Designing a minibinder against a Gordonia DUF4406 domain-containing protein

Target, the DUF4406 domain-containing protein from Gordonia: MAAHRIYISGPMTGYPSFNFPAFEQAANMLRAIGYDVVSPHEFGEEGEGKSWADYLREDLIAMLDGCTAVATLTGWEESRGAQLEVHVASALEMRVERLEWWAAQPVFGSAV

Starting binder: NPLASLALQNPEAWEALSEAVIRVARGENPRGREGAREFLRKALEFLENQPEAKREAEEILRESQ

Structure prediction before any mutation:
């Protein structure tokens, strides 16, 4: 299995705790398999006065700056931001799969 | 054309994407820069309503020749 740097895409706004538990579980799972992971729940400081577009731009910068694949979380189809991230990733021919698909992949990274 | 659809249907998102791509194209990560330049080559015709972004994209693409 080729190594990937995987961006986790899923709904945050409108979810309890901005859906951070789902993002954290996904990141832990993918890292345990051996993937490098970029997840918006681990990004830095939230800024007062930031618009939806400001957050989207920051997320897109992180995804585009070296990620090769996207893992989608449950509910991504109903999220304006996640839908856009998946649309962009698909247009750039990045591998886009549900988290469950990635989680079914064989463990290949060293856990040493 | 996925880029044309995005530019027409969601202008706020297109603006955010265009700015993100320009930022990555000028960043420190060589892999990110390469992908961002490829995106800009395809997207240039859809930046007519963002003249500053179009100018920056043209500058970036000129520098990579």
């Amino acid at each position: 299995m080729a190594a990937h740097r995987i961006y986790i895409s899923g709904p945050m706004t409108g979810y309890p705790s901005f859906n951070f538990p789902a993002f954290e579980q996904a990141a832990n799972m993918l890292r345990a398999i051996g993937y490098d992971v970029v997840s918006p729940h681990e990004f830095g400081e939230e800024g007062e006065g930031k618009s939806w577009a400001d957050y989207l731009r920051e997320d897109l910068i992180a995804m585009l700056d070296g990620c090769t694949a996207v893992a989608t979380l449950t509910g991504w189809e109903e999220s304006r931001g996640a839908q856009l991230e998946v649309h962009v990733a698909s247009a750039l021919e990045m591998r886009v799969e549900r988290l469950e698909w990635w989680a079914a992949q064989p463990v290949f990274g060293s856990a040493v | 054309n996925p880029l044309a659809s995005l530019a027409l249907q969601n202008p706020e998102a297109w603006e955010a994407l265009s700015e993100a791509v320009i930022r990555v194209a000028r960043g420190e990560n060589p892999r990110g820069r390469e992908g961002a330049r490829e995106f800009l080559r395809k997207a240039l015709e859809f930046l007519e309503n963002q003249p500053e972004a179009k100018r920056e994209a043209e500058e970036i693409l000129r520098e990579s020749q």

Nothing here is measured in a lab: every structure and every effect on binding is a computed prediction.

1. Q: In the binder's first helix, Ala16 packs against target Leu56 and Arg57, and Leu17 against target Leu60 and Val88. Should I expect A16F+L17F to boost binding? A: No, expect a decline, so the starting binder remains the baseline. The variant cannot be placed reliably on the target. Two aromatic rings may crowd a surface that already fits smaller side chains, though either could be responsible.

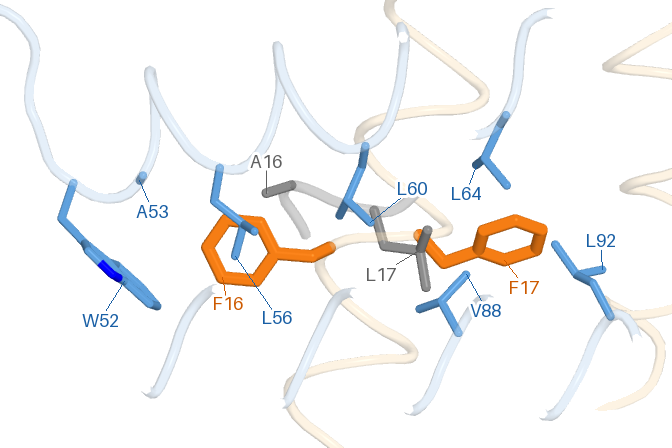
A16F+L17F near target Leu56, Leu60 and Val88, with old side chains gray, new ones orange and target residues blue. Only one of the repeated predictions is pictured each time, with dashes for its possible hydrogen bonds; the description keeps to bonds found in a majority of the models.

2. Q: In the binder's N-terminal loop, Leu6 rests on target Leu84 and Asn10 grazes target Trp52. What would you expect from L6D+N10W? A: Expect stronger binding; this becomes the baseline. Trp10 packs against target Trp52 and Arg80, while Asp6 has no lasting partner. Binder Leu8 takes over at target Leu84, and binder Asn1 and Ser5 reach target His87, although some contacts with target Asp65 go. A better-seated loop may explain the gain, but neither mutation can be credited alone.

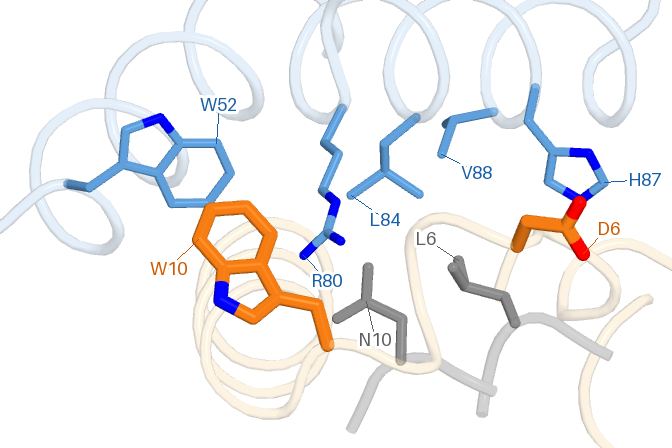
L6D+N10W near target Trp52, Arg80, Leu84 and His87.

3. Q: Binder Ala7, in the loop, touches target Arg80, and binder Ala13, in the first helix, touches target Trp52. Assume A7L+A13L is introduced. Is binding predicted to drop? A: Yes, it is predicted to drop sharply, and the baseline stays. No dependable complex emerges. Alanine allows a close approach, so a leucine at one or both sites probably holds the surfaces apart.

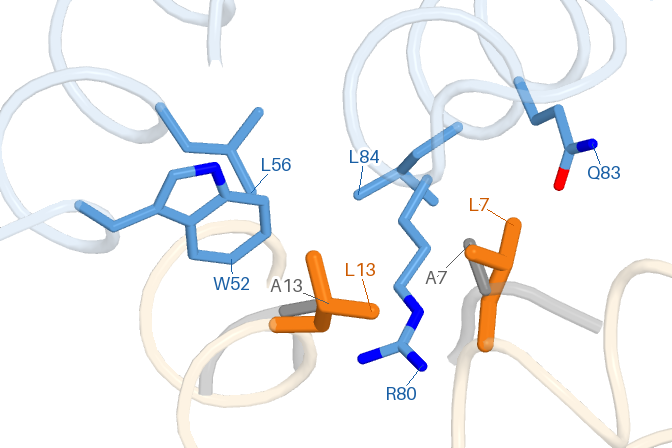
A7L+A13L near target Trp52, Arg80 and Leu84.

4. Q: Binder Leu3, in the loop, only brushes target His87, while Glu19 in the first helix lies against target Arg57. Should I expect L3M+E19L to boost binding? A: No, expect a steep decline; the baseline is kept. The binder's position becomes uncertain. Removing an acid beside a positive arginine is the likelier cause, although Met3 may contribute.

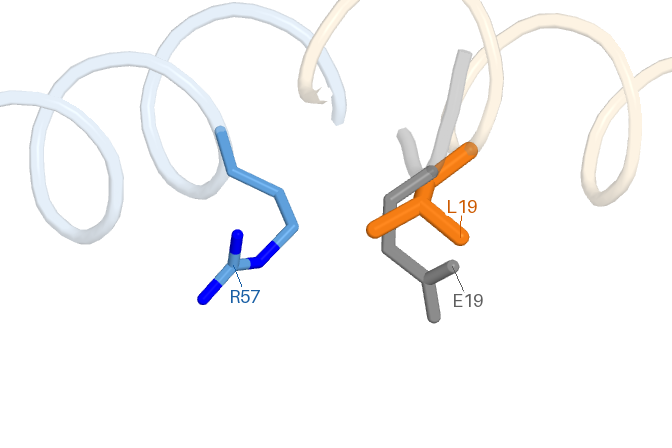
E19L beside target Arg57.

5. Q: Binder Ala7 contacts target Arg80, and binder Leu17 sits among target Leu60, Leu84 and Val88. What would you expect from A7S+L17Q? A: Expect much weaker binding, so neither mutation is kept. The prediction settles on no clear arrangement. Glutamine's polar amide is a poor match for that hydrophobic patch, which probably matters more than the small change at position 7.

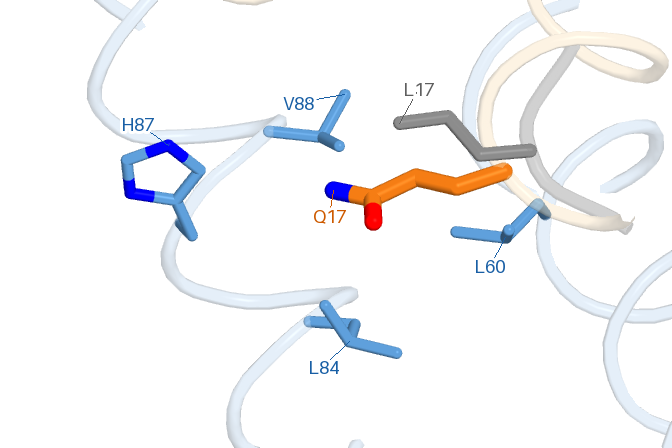
L17Q among target Leu60, Leu84 and Val88.

6. Q: The backbone of binder Pro2 hydrogen-bonds to target His87, and binder Trp10 packs against target Trp52 and Arg80. Assume P2M+W10F is introduced. Is binding predicted to drop? A: Yes, it is predicted to drop, and the baseline holds. Met2 finds no stable contact, and Phe10 keeps only target Arg80. Binder Asn1 also loses its bond to target His87. Proline's rigidity may help position the N-terminus, though the smaller ring at position 10 could share the blame.

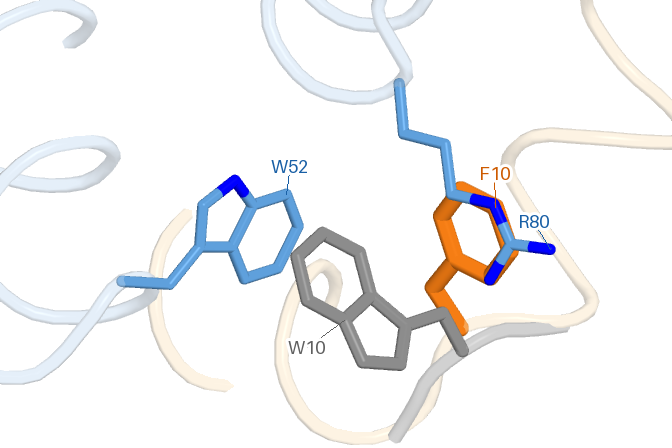
W10F near target Trp52 and Arg80.

7. Q: Gly35, in the binder's second helix, scarcely reaches target Leu92. Should I expect G35Q to boost binding? A: Yes, a boost is predicted, and G35Q joins the baseline. Gln35 hydrogen-bonds to the backbone of target Leu64 and Cys67 and packs against target Leu92. This lone mutation appears to fill vacant space with a side chain long enough to bring its amide to the target's main chain. Glutamine also generally suits a helix better than glycine does.

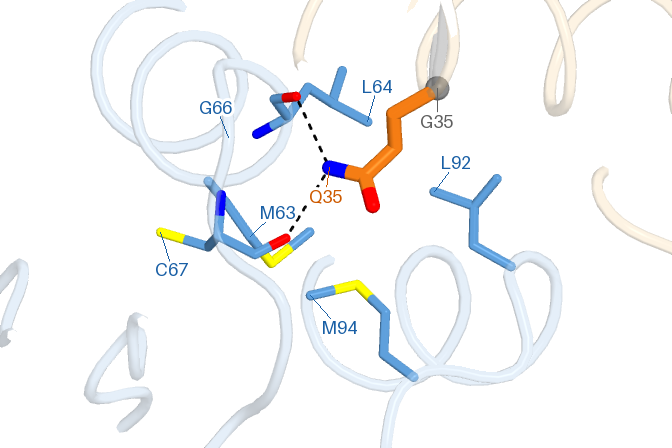
G35Q near target Leu64, Cys67 and Leu92.

8. Q: Binder Trp10 now leans on target Arg80. Binder Asn29, in the loop between the helices, hydrogen-bonds to the side chain and backbone of target Asp65. What would you expect from W10D+N29H? A: Expect stronger binding; both mutations enter the baseline. Asp10 forms a salt bridge with target Arg80, which binder Ala7 no longer packs against. His29 gives up the hydrogen bonds but lies against target Ile61 and Asp65. Charge pairing or broader packing could explain the gain, and this trial cannot separate them.

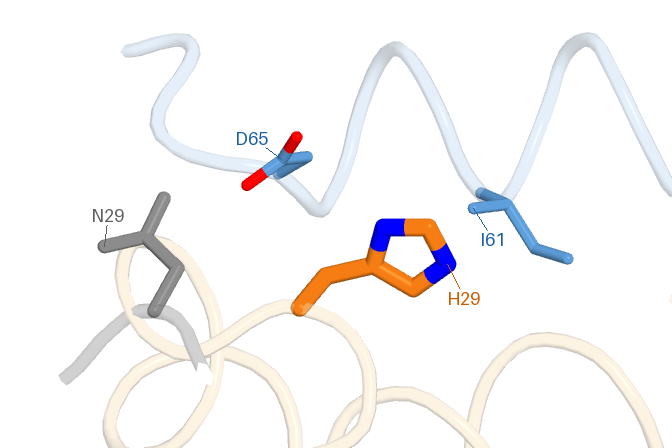
N29H near target Ile61 and Asp65, with the old binder laid onto the new pose.

9. Q: Binder Pro2 still makes its backbone hydrogen bond to target His87. Assume P2Y is introduced. Is binding predicted to drop? A: Yes, a drop is predicted, and the baseline keeps its proline. Tyr2 packs against target Leu84 and His87, but the hydrogen bond goes, as do the contacts of binder Asn1, Ser5 and Leu8. Binder Glu12 gains a salt bridge with target Arg80, evidently without compensating. Proline seems to shape the loop so that several residues engage together.

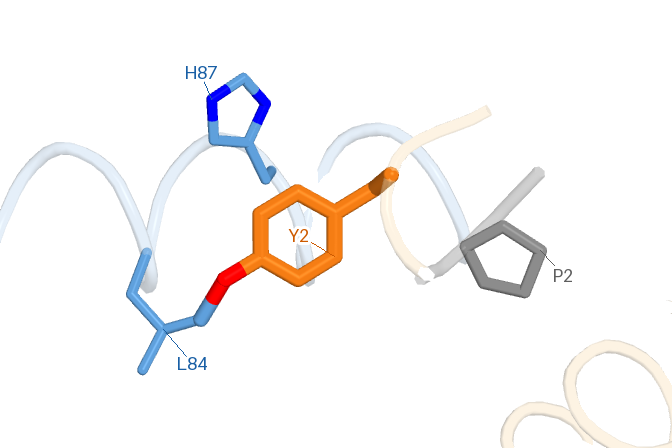
P2Y near target Leu84 and His87, with the old binder laid onto the new pose.

10. Q: Lys42, in the binder's second helix, touches target Ala91 and forms a salt bridge with target Glu93. Should I expect K42M to boost binding? A: No, expect essentially no change; the baseline retains lysine. Met42 loses the salt bridge and packs against target Ala91 and Leu92. The added hydrophobic contact plausibly offsets the lost charge pair.

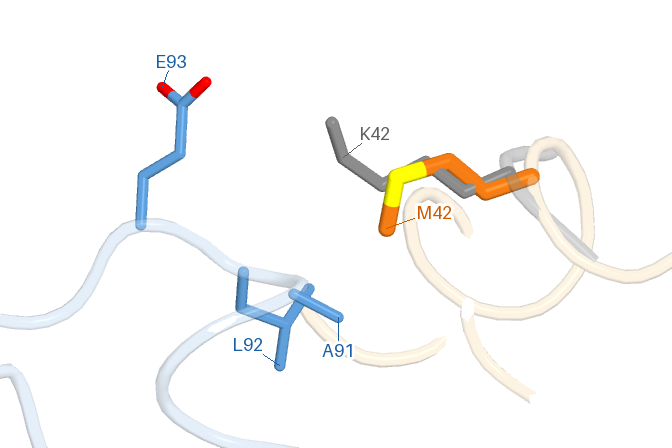
K42M near target Ala91, Leu92 and Glu93.

11. Q: Binder Pro2 bonds to target His87, while binder Ala7 now only skims target Arg80 and Leu84. What would you expect from P2Y+A7K? A: Expect weaker binding, leaving the baseline as it is. Tyr2 rests on target His87 without the hydrogen bond, and Lys7 just grazes target Gln83. Binder Asn1 and Ser5 again let go of target His87. Since P2Y alone is unfavorable, losing proline may be explanation enough.

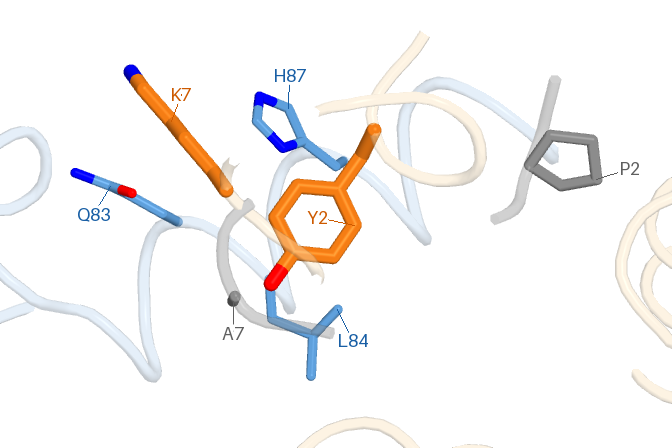
P2Y+A7K near target Gln83, Leu84 and His87, with the old binder laid onto the new pose.

12. Q: Binder Ala7 lightly touches target Arg80 and Leu84, and Val21 in the first helix lightly touches target Leu64. Assume A7K+V21A is introduced. Is binding predicted to drop? A: Yes, it is predicted to drop, so the baseline stands. Lys7 packs against target His87, which loses its bonds to binder Asn1 and Pro2 as the N-terminus shifts toward target Ala91. Ala21 remains marginal, and binder Gln35 loses its bond to target Leu64. Lysine may displace the loop, or the smaller Ala21 may loosen the binder's own packing.

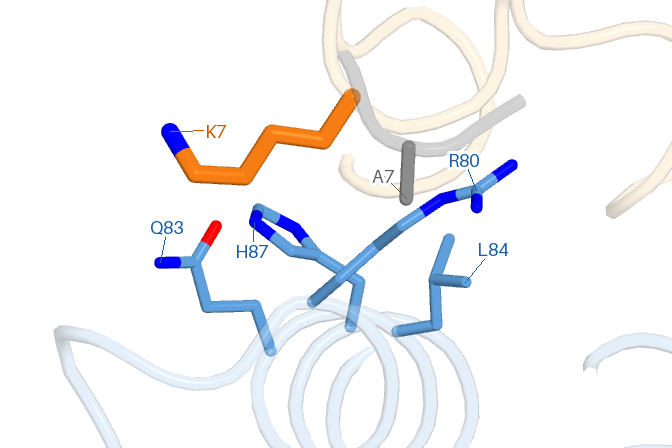
A7K near target Arg80, Gln83, Leu84 and His87.

13. Q: Binder Pro2 hydrogen-bonds to target His87, whereas Gln9, in the same loop, has no consistent partner. Should I expect P2Y+Q9E to boost binding? A: No, expect a decline, and the baseline is unchanged. Glu9 stays unengaged, Tyr2 packs against target His87, and both N-terminal hydrogen bonds disappear. The acid apparently does nothing to make up for the missing proline.

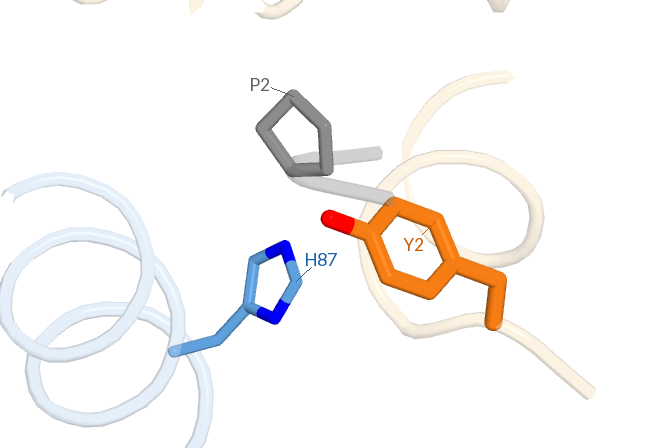
P2Y beside target His87, with the old binder laid onto the new pose.

14. Q: Binder Ser64, near the C-terminus, makes no regular target contact, and binder Pro2 bonds to target His87. What would you expect from P2Y+S64A? A: Expect weaker binding, so the pair is dropped. Ala64 likewise finds no partner. Tyr2 touches target His87, but binder Asn1, Ser5 and Leu8 lose their contacts, much as with P2Y alone. Modest new packing by the helices does not appear to replace the loop's hold.

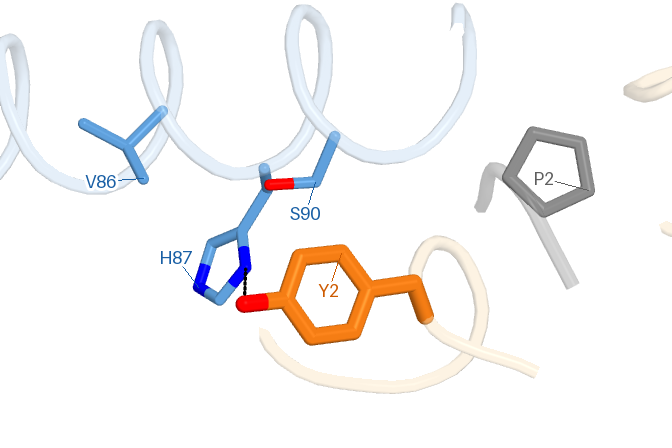
P2Y near target Val86, His87 and Ser90, with the old binder laid onto the new pose.

15. Q: Binder Asp10 forms a salt bridge with target Arg80. Assume D10N is introduced. Is binding predicted to drop? A: No, it is predicted to stay about level, and Asp10 remains in the baseline. Asn10 only brushes target Trp52 and Arg80, and binder Glu12 slips off target Ala53. The salt bridge thus seems to add little, perhaps because water competes for it. The gain in trial 8 may owe more to His29 or to removing tryptophan.

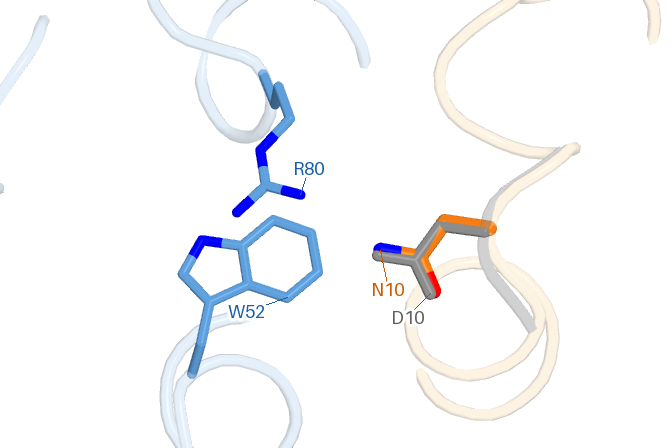
D10N near target Trp52 and Arg80.

16. Q: Binder Leu17 packs against target Leu60 and Val88. Arg31, in the second helix, touches target Gly66 and forms a salt bridge with target Asp65, despite lying near target Arg5. Should I expect L17K+R31I to boost binding? A: No, expect a large decline; the baseline stays. No trustworthy binding mode is found. Lysine would put a charge into a hydrophobic patch and isoleucine cannot pair with an acid, so either could be the cause.

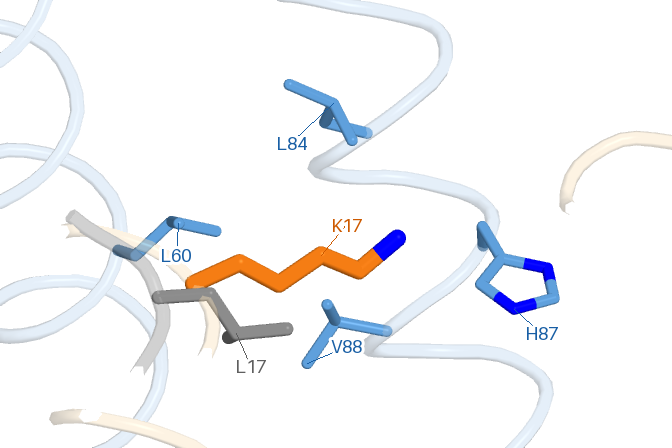
L17K near target Leu60, Leu84 and Val88.

17. Q: Binder Arg31 sits between its partner, target Asp65, and the like-charged target Arg5. Binder Gly32 just skirts target Leu64, Asp65 and Gly66. What would you expect from R31E+G32Q? A: Expect far weaker binding, so neither is adopted. The complex is too uncertain to read contacts from. Glu31 might attract target Arg5 but would probably repel target Asp65, and Gln32 may lack room so near the target's loop.

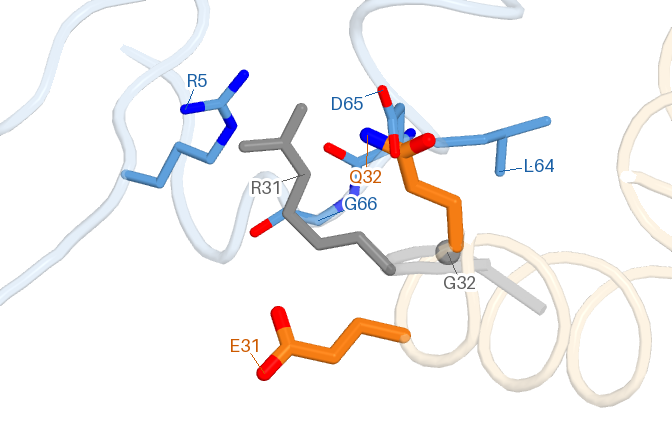
R31E+G32Q near target Arg5, Leu64, Asp65 and Gly66, with the variant laid onto the earlier design's pose.

18. Q: The backbone of binder Asn1 hydrogen-bonds to target His87, and binder His29 packs against target Ile61 and Asp65. Assume N1T+H29K is introduced. Is binding predicted to drop? A: Yes, a drop is predicted, and the baseline is retained. Thr1 hardly reaches target His87. Lys29 keeps the same packing but forms no salt bridge with target Asp65. Binder Gln35 loses its bond to target Leu64, and binder Lys42 its packing on target Ala91. These scattered losses suggest a looser fit without singling out either mutation.

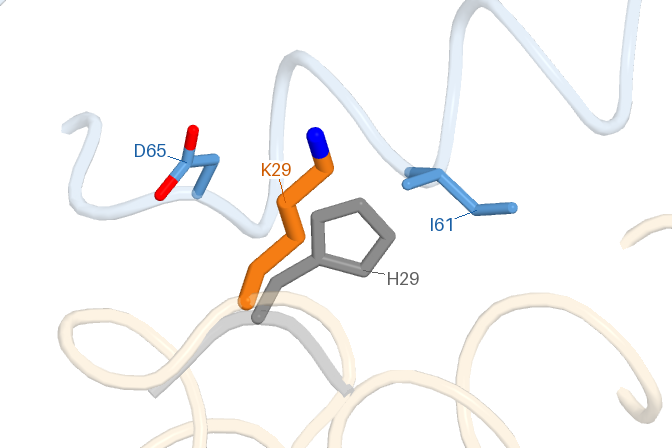
H29K near target Ile61 and Asp65.

The best design is the baseline from trial 8, which carries L6D+N10D+N29H+G35Q relative to the start. It is predicted to bind far better than the starting binder, with a confidently modelled interface.

Final binder: NPLASDALQDPEAWEALSEAVIRVARGEHPRGREQAREFLRKALEFLENQPEAKREAEEILRESQ

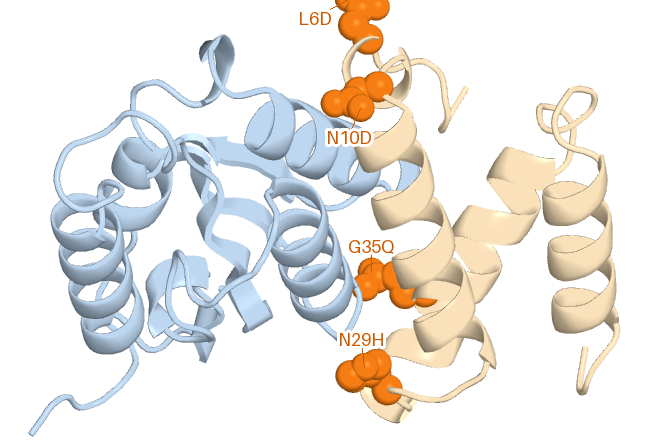
The final complex, with the target pale blue, the binder pale orange and side chains that differ from the start as orange spheres.

What does this target want? The predictions favor a first helix with compact, nonpolar side chains: Ala13 against target Trp52, Ala16 against target Leu56, Leu17 against target Leu60 and Val88, and Ala20 and Val24 against target Ile61. Variants with bulkier residues at 13 or 16, or an aromatic, polar or charged residue at 17, all fare worse, though each carries a second mutation. With the same caveat, the predictions favor acidic Glu19 beside target Arg57, and basic Arg31 with tiny Gly32 beside target Asp65.

The clearest single gain comes from binder Gln35, whose amide reaches the backbone of target Leu64 and Cys67. Nearby, binder Phe39 covers target Val88 and Leu92, and binder His29 packs against target Ile61 and Asp65. Binder position 42 accepts lysine or methionine, and position 10 aspartate or asparagine, so their salt bridges look optional.

At the N-terminus, the predictions favor binder Asn1 and Pro2 hydrogen-bonded to target His87, a small residue at 7, and Leu8 on target Leu84. They disfavor replacing the proline, crowding the close-packed helix face, or putting polar groups into the target's hydrophobic patch.